Mutating an antibody against a cullin neddylation domain

The target is a metazoan cullin neddylation domain-containing protein, or one domain of it: GVKIQTVAAKGESEPERKETRNKVDEDRRHEIEAALVRIMKARKRMPHNLLVSDVTLQLKSRFLPSPVFIKKRIEGLIEREYLARTPEDRKIYIYLA

The starting antibody Fv, with heavy chain (HC) and light chain (LC) each numbered sequentially, is: VH: QVQLVESGGGLVKPGGSLRLSCAASGFTFSSYEMTWIRQAPGQGLEWVSYINKSGSTIYYADSVKGRFTISRDNAKNSLFLQMNSLRVEDTAVYYCARAGRRDAMDVWGQGTTVTVSS VL: DIQMTQSPSSLSASVGDRVTITCRASQSLVFGINWYQQKPGKAPKLLIYATDNLQSGVPSRFSGSGSGTDFTLTISSLQPEDFATYYCQQTLKIDSLTFGQGTRLEIK

This is the structural model for those sequences.
Amino acid sequence: GVKIQTVAAKGESEPERKETRNKVDEDRRHEIEAALVRIMKARKRMPHNLLVSDVTLQLKSRFLPSPVFIKKRIEGLIEREYLARTPEDRKIYIYLA
Amino acid sequence: QVQLVESGGGLVKPGGSLRLSCAASGFTFSSYEMTWIRQAPGQGLEWVSYINKSGSTIYYADSVKGRFTISRDNAKNSLFLQMNSLRVEDTAVYYCARAGRRDAMDVWGQGTTVTVSS
Amino acid sequence: DIQMTQSPSSLSASVGDRVTITCRASQSLVFGINWYQQKPGKAPKLLIYATDNLQSGVPSRFSGSGSGTDFTLTISSLQPEDFATYYCQQTLKIDSLTFGQGTRLEIK
């Protein structure tokens, strides 16, 4: 398919695959946040694990986001009041209109 | 009354330094993200820097990275911008602004003028 | 970075006119945009946040609309105090917040 921006430089061995993946995830912060808001705006209410799965599915053709980094982006969106946790279950998020 | 008041602007030669301050009053300062935004004479608005509520997340415009440092003191209701290695193109009015809902800048100070010239 | 291009760069209009200012983004803005008004010698003032939400204290003649890459600020019946420069702002990339170049609205 289409050339994906997340494709690592050809031919280079990556001595630390986790470190390279974390750099890619940091470079793609805005794409994860945009996907999160797109999904939550449509669904209004989602459990954490399903939200992580949906973000991963939306982005998999471009890069593979780590679940830890997705959680960090969710927490940032909660701080900025795009999302909130429900009072009855902290693993459920709601979209703030 | 919600208010932001900038100070510390002035005339400085290229390569010099200035420290801008922004005093907040009338709201819970520690509950808001803050920004610096500048406007060169006759030009539009240019975002400079962002700092979250605790000061743990900070972003800079590429044009100022490595030269400017944003900080906050929540106990003193104060925001700061340390500007080093100043250039002529940094000449502008500098505004501090509070980020409200949806990252909208809902409170602005009056601005403080920085002039960089030889 | 996301480029924000406003149209027109300036316009002249009469009191009572319906005025439309557009903002086009270089990529789709799921977060929407914010609109600001700035009068000469004054700090900017927030008018509209998240595309179409009127800020408290802003007259109802101001409205916003749009999605994707295209957004519009409308003043339904221009008043003398509305002659100003208007800026749009994207917030999708919080690490590179950008404003449009501005649209100057002048009295005809």
């Amino acid at each position: 398919g289409v050339k994906i921006q997340t494709v690592a430089a050809k031919g280079e061995s990556e001595p630390e695959r986790k470190e390279t993946r974390n750099k890619v995830d940091e470079d793609r912060r805005h794409e994860i946040e945009a996907a999160l808001v797109r999904i939550m705006k449509a669904r209004k209410r989602m459990p954490h694990n399903l939200l992580v799965s949906d973000v991963t599915l939306q982005l998999k053709s471009r890069f593979l986001p780590s679940p830890v980094f997705i959680k960090k982006r969710i927490e940032g969106l909660i701080e900025r009041e795009y999302l909130a946790r429900t009072p009855e279950d902290r693993k459920i998020y709601i979209y703030l209109a | 009354q919600v208010q932001l008041v900038e100070s510390g602007g002035g005339l400085v030669k290229p390569g010099g330094s200035l420290r801008l301050s922004c005093a907040a009053s009338g709201f819970t300062f520690s509950s808001y993200e803050m920004t610096w935004i500048r406007q060169a004479p006759g030009q539009g608005l240019e975002w400079v820097s962002y700092i979250n509520k605790s000061g743990s997340t900070i972003y800079y415009a590429d044009s100022v990275k490595g030269r400017f440092t944003i900080s906050r003191d929540n106990a003193k209701n104060s925001l700061f911008l340390q500007m080093n290695s100043l250039r002529v193109e940094d000449t502008a009015v500098y505004y501090c602004a509070r980020a409200g809902r949806r990252d909208a800048m809902d409170v602005w100070g009056q601005g403080t003028t920085v002039t960089v010239s030889s | 970075d996301i480029q924000m291009t406003q149209s027109p760069s300036s316009l002249s209009a009469s009191v009572g006119d319906r005025v439309t200012i557009t903002c086009r983004a270089s990529q789709s803005l799921v977060f929407g945009i914010n609109w600001y008004q700035q009068k000469p010698g004054k700090a900017p003032k927030l008018l509209i946040y998240a595309t179409d939400n009127l800020q408290s204290g802003v007259p109802s003649r101001f409205s916003g609309s749009g999605s994707g890459t295209d957004f519009t600020l409308t003043i339904s019946s221009l008043q003398p105090e509305d002659f100003a420069t208007y800026y749009c702002q994207q917030t999708l990339k919080i690490d590179s917040l950008t404003f449009g170049q501005g649209t100057r609205l002048e009295i005809k």

Every structure and binding outcome here is a computer prediction, and none has been measured.

Step 1. We begin with HC E33N in CDR-H1, where the glutamate sits close to another negative charge, target E79. The mutant comes out ahead in the prediction and becomes the best design so far. The asparagine only grazes target E79 and R80, so the gain probably comes from removing repulsion. CDR-H3 also settles against target R80 and E81, while HC K53 and R101 give up hydrogen bonds to the target backbone.

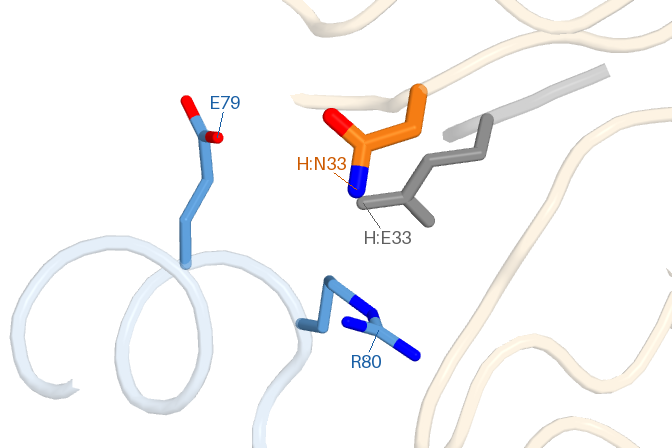
HC E33N near target E79 and R80, with the old side chain in gray, the new one in orange and target residues in blue. The close-ups each come from a single predicted structure, whose polar contacts are dashed; some don't hold up in repeat predictions, and the text doesn't count them.

Step 2. Next is HC D103N in CDR-H3. The aspartate forms a salt bridge with target R80, hydrogen-bonds to target Y82 and lies against both. The prediction puts this mutant far behind, and we keep the aspartate. No reliable binding pose emerges, so there are no new contacts to read. Asparagine has nearly the same shape, which suggests that the negative charge is what matters.

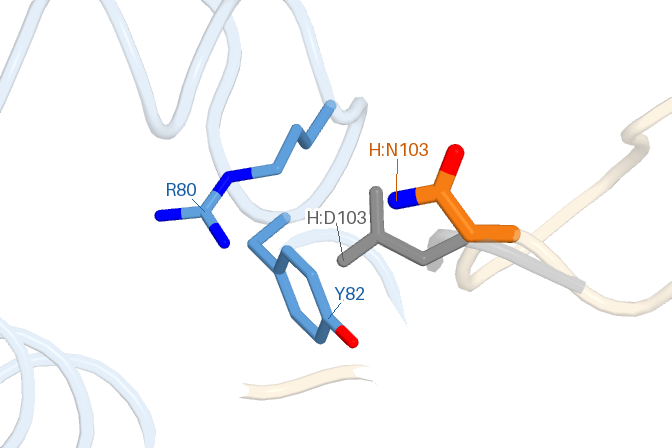
HC D103N with target R80 and Y82.

Step 3. LC K93H changes a CDR-L3 lysine that rests against H30 on a target helix. It comes out ahead in the prediction, and we carry it forward. The histidine keeps that contact, LC D95 now reaches target H30 too, and HC K65 gains a salt bridge with target E26. A compact ring may fit here better than a flexible, charged chain.

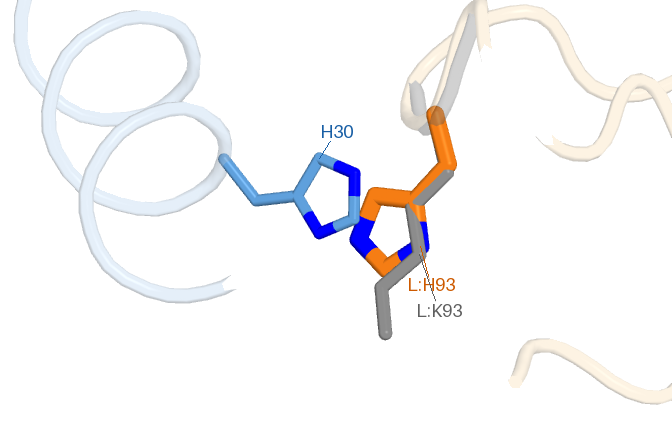
LC K93H beside target H30.

Step 4. Now consider HC R102F in CDR-H3. The arginine lies against target Y82 and hydrogen-bonds to target Y95 and the L96 backbone, while its own backbone bonds to target R80 and Y82. The prediction is about level with the best design so far, so arginine stays. Phenylalanine preserves the bonds made by the backbone and presses against target Y82, Y95, L96 and A97. That packing may offset the lost side-chain hydrogen bonds.

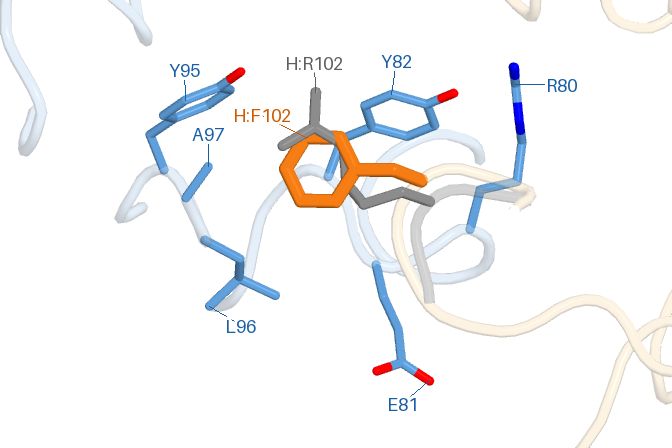
HC R102F among target R80, E81, Y82, Y95, L96 and A97.

Step 5. With LC I94K, we replace a CDR-L3 isoleucine that nestles against target R80. The mutant falls far behind in the prediction and is dropped. The lysine instead contacts target H30 and forms a salt bridge with target D27, and HC R102 loses its backbone bond to target R80. Putting a positive charge in place of a hydrophobic contact with arginine seems to unsettle the pose, despite the new salt bridge.

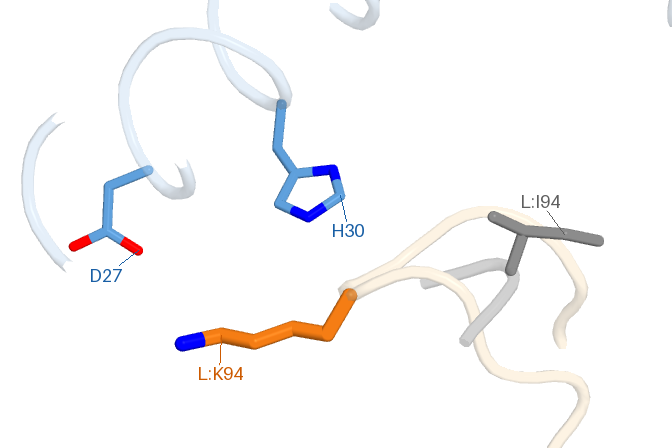
LC I94K with target D27 and H30, the old binder overlaid on the new pose.

Step 6. LC L92W enlarges a CDR-L3 residue that touches target A34. Predicted binding is essentially unchanged, and we keep leucine. Tryptophan contacts target H30 and A34 and hydrogen-bonds to the H30 backbone, but LC D95 loses its packing on that histidine. There appears to be room for bulk, with little reward for it.

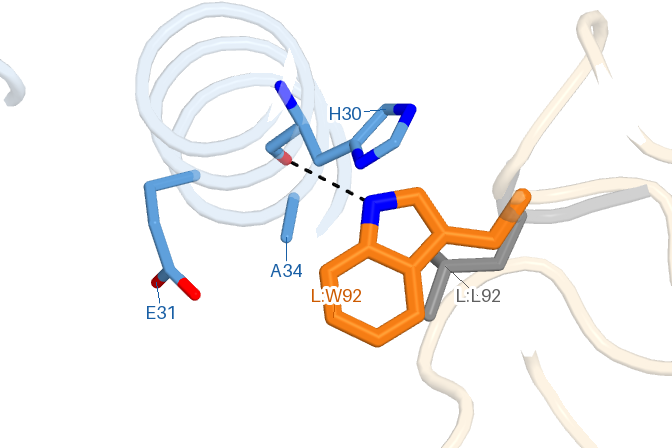
LC L92W alongside target H30, E31 and A34.

Step 7. We return to the arginine that reaches target Y82, Y95 and L96, this time with HC R102K. This one comes out ahead in the prediction and is adopted. Lysine retains the arginine's contacts and adds a hydrogen bond to the backbone of target A97. Its smaller charged tip may fit more easily against the end of the target chain.

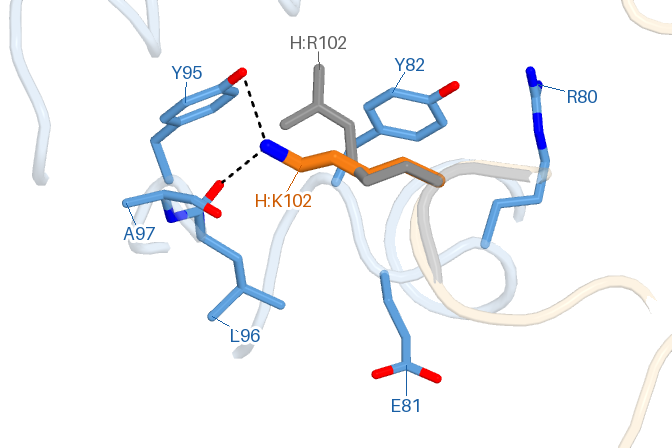
HC R102K among target R80, E81, Y82, Y95, L96 and A97.

Step 8. LC N53K lies in CDR-L2, where the asparagine only brushes target A97. The prediction shows no real difference, and the mutation is set aside. Lysine is just as distant a neighbor, which probably explains the lack of effect.

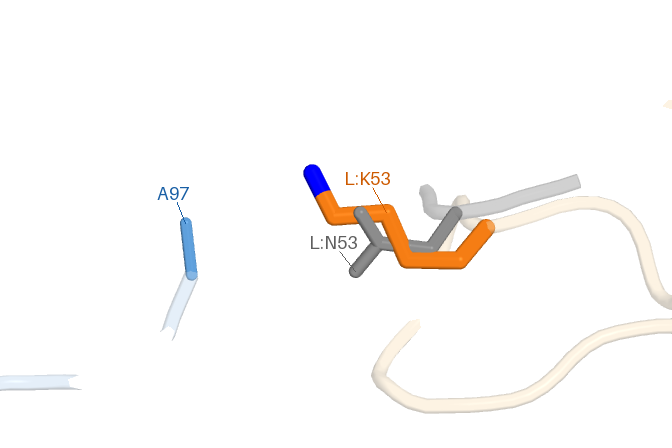
LC N53K near target A97.

Step 9. LC H93L replaces the histidine from step 3, which in the current model both touches and hydrogen-bonds to target H30. Leucine comes out behind in the prediction, so histidine remains. The packing survives, but the hydrogen bond goes. Since histidine also beats lysine, a ring with polar atoms seems to be the useful combination.

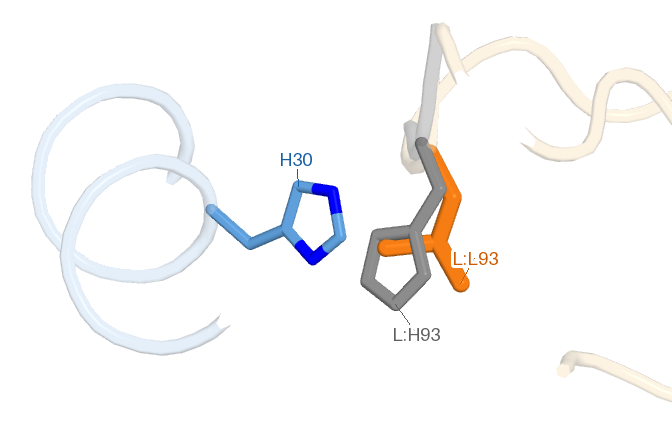
LC H93L beside target H30.

Step 10. LC I94Q puts a neutral, polar residue in place of the isoleucine against target R80. In the prediction it lands far behind, and we discard it. The contact with R80 disappears, and the glutamine's backbone bonds to target H30. HC K102 and D103 both lose hydrogen bonds to target Y82. Charge alone therefore seems not to explain step 5: the isoleucine's hydrophobic packing probably holds the pose together.

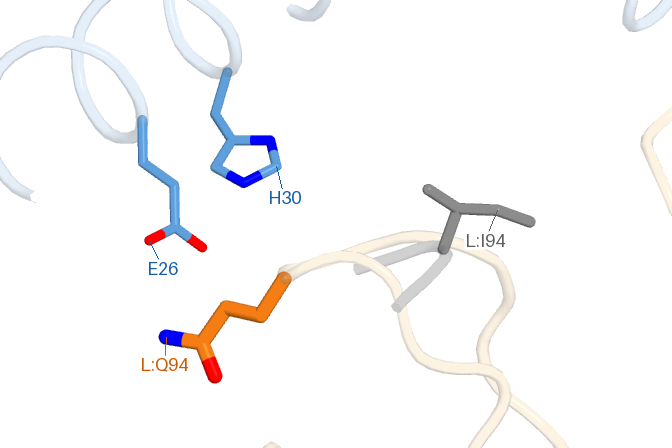
LC I94Q with target E26 and H30, the old binder overlaid on the new pose.

Step 11. HC D103T revisits the aspartate that engages target R80 and Y82. It comes out far behind in the prediction, and aspartate stays. Threonine hydrogen-bonds to R80 but loses the salt bridge and the contacts with Y82. Both neutral replacements fare badly, which points to a need for the carboxylate.

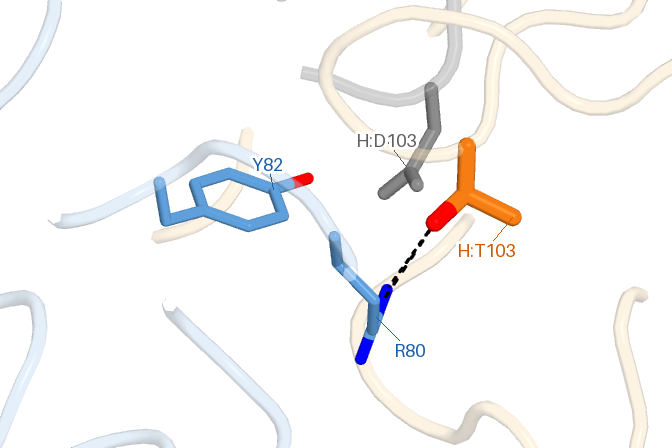
HC D103T with target R80 and Y82.

Step 12. Here we combine LC N53K/L92Q, changing the asparagine at the fringe of target A97 and the leucine against target A34. The pair comes out ahead in the prediction, and both are carried forward. The lysine remains peripheral, the glutamine only skims target E33 and A34, and LC V30 loses contact with target R38. These contacts do not explain the gain. LC N53K alone makes no difference in step 8, so L92Q or the combination is probably responsible, but L92Q is never tried alone.

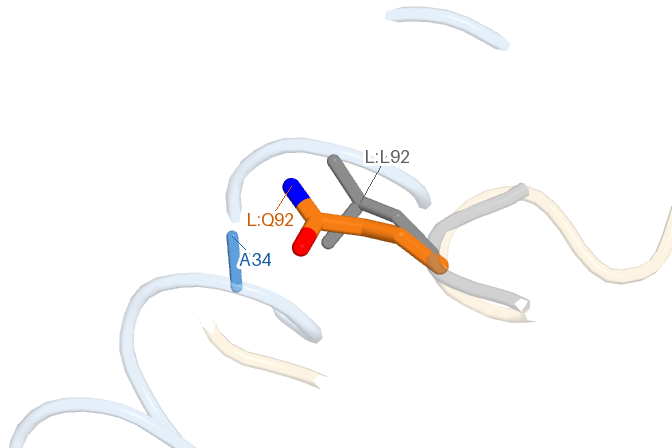
LC L92Q, from the LC N53K/L92Q pair, near target A34.

Step 13. Another pair is LC F31Y/T91A. The CDR-L1 phenylalanine sits against target E33, V37, L77 and Y82, while the CDR-L3 threonine hydrogen-bonds to target Y82 and, through its backbone, to target R80. Together the mutations come out behind in the prediction, and neither is kept. Tyrosine keeps the packing and adds a hydrogen bond to target E33, but alanine cannot bond to Y82, and CDR-H3 loses contacts with target R80 and E81. Either mutation could be the cause.

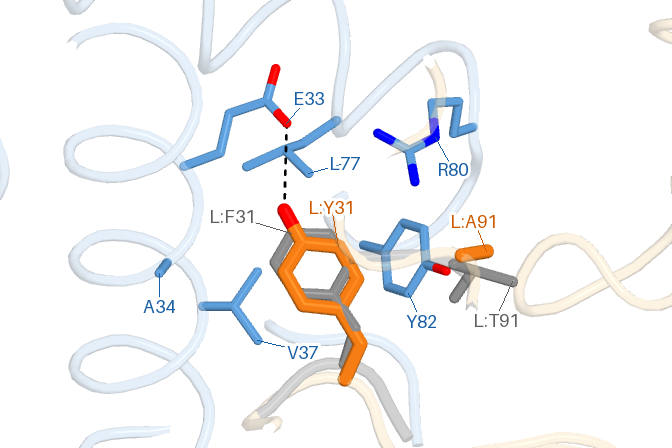
LC F31Y/T91A with target E33, A34, V37, L77, R80 and Y82.

Step 14. LC V30Y in CDR-L1 replaces a valine that touches target A34 and V37 and whose backbone bonds to target K41. The two designs finish about even in the prediction, so valine stays. Tyrosine keeps the backbone bond and leans on target R38 instead, apparently trading one patch of helix for another.

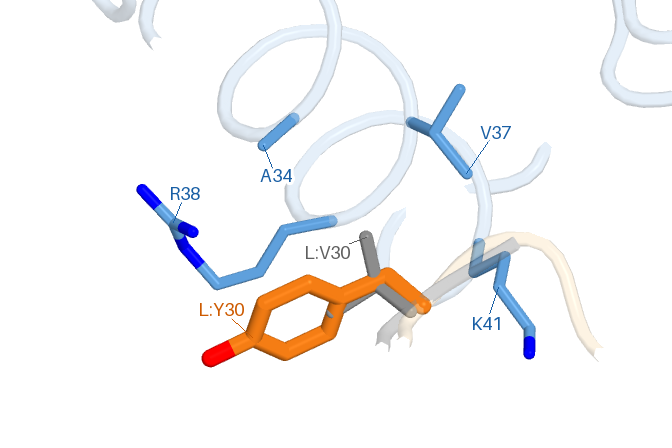
LC V30Y with target A34, V37, R38 and K41.

Step 15. HC K102P/LC F31M changes both the lysine bonded to target R80, Y82, Y95 and L96 and the phenylalanine against target E33, V37, L77 and Y82. The prediction places this pair behind, and we leave it out. Proline, which has no backbone NH, touches target Y82 and A97 but makes none of the lysine's hydrogen bonds. Methionine no longer reaches target L77. Both losses could matter, and we cannot separate them.

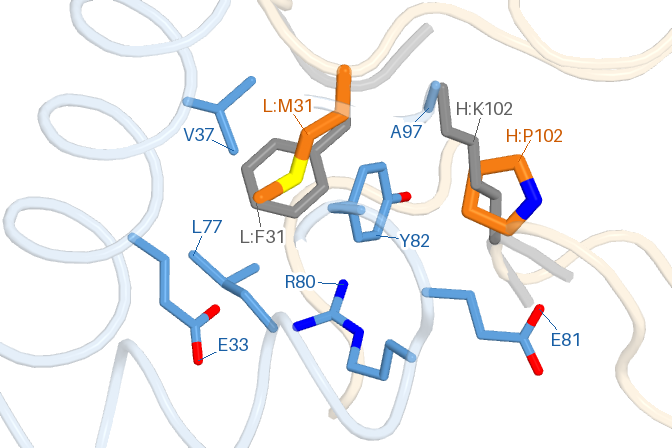
HC K102P/LC F31M with target E33, V37, L77, R80, E81, Y82 and A97.

Step 16. HC K53R alters a CDR-H2 lysine resting against target E79. It comes out neither ahead nor behind in the prediction, and lysine is retained. Arginine adds a salt bridge to E79 and a hydrogen bond to its backbone. Perhaps these bonds barely repay the cost of displacing water.

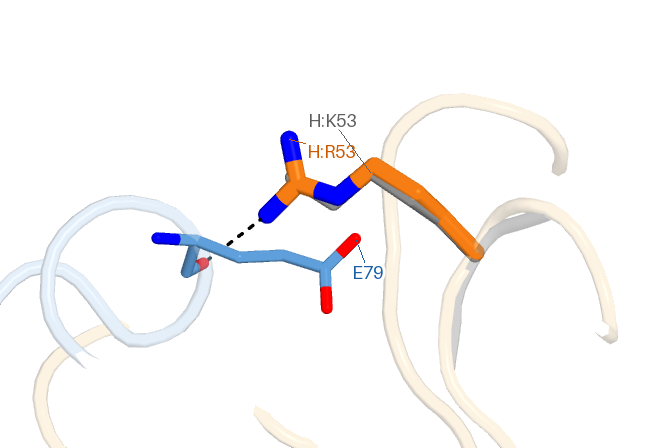
HC K53R beside target E79.

Step 17. LC F31W puts a larger ring where phenylalanine meets target E33, V37, L77 and Y82. The mutant comes out behind in the prediction and is not kept. Tryptophan preserves those contacts and hydrogen-bonds to Y82, but HC K102 loses its bond to target Y95, and LC V30 shifts from target A34 toward R38. The extra bulk may nudge its neighbors out of place.

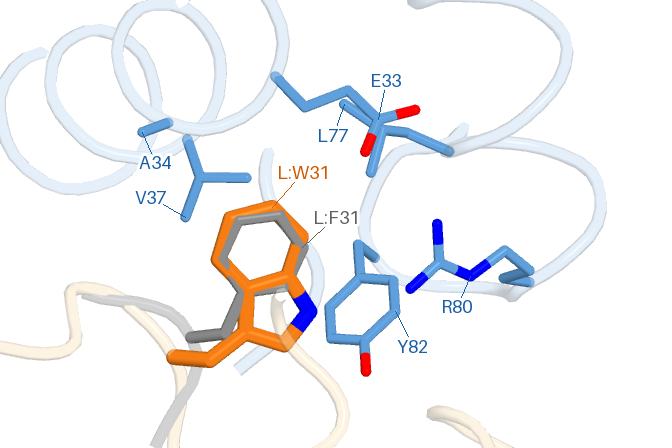
LC F31W with target E33, A34, V37, L77, R80 and Y82.

The best design overall is that of step 12, carrying HC E33N/R102K and LC N53K/L92Q/K93H. It comes out far ahead of the start in the prediction, with a confidently modelled interface.

Its sequence is: VH: QVQLVESGGGLVKPGGSLRLSCAASGFTFSSYNMTWIRQAPGQGLEWVSYINKSGSTIYYADSVKGRFTISRDNAKNSLFLQMNSLRVEDTAVYYCARAGRKDAMDVWGQGTTVTVSS VL: DIQMTQSPSSLSASVGDRVTITCRASQSLVFGINWYQQKPGKAPKLLIYATDKLQSGVPSRFSGSGSGTDFTLTISSLQPEDFATYYCQQTQHIDSLTFGQGTRLEIK

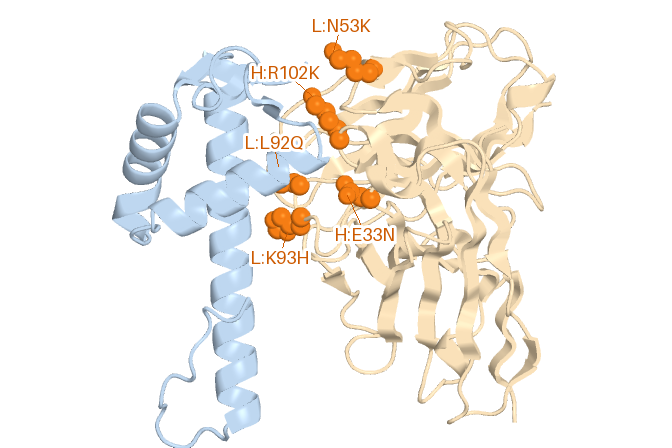
The final complex, with the target in pale blue, the binder in pale orange and the side chains that differ from the start as orange spheres.

What does this target want? Above all, the predictions favor a close fit around target R80 and Y82, with a carboxylate at HC 103 and a hydrophobic isoleucine at LC 94. At HC 102 they favor a backbone able to hydrogen-bond and a lysine reaching toward target Y95 and L96. They prefer phenylalanine at LC 31 against target V37 and L77, histidine at LC 93 against target H30, and a neutral residue at HC 33 near target E79. LC T91, bonded to target Y82, stays as well, though it is never changed alone.

The predictions argue against neutralizing HC 103, making LC 94 polar, enlarging LC 31 or placing an acid beside target E79. LC 30, 53 and 92 and HC 53 look more tolerant, but extra bulk or extra bonds there do not by themselves improve predicted binding.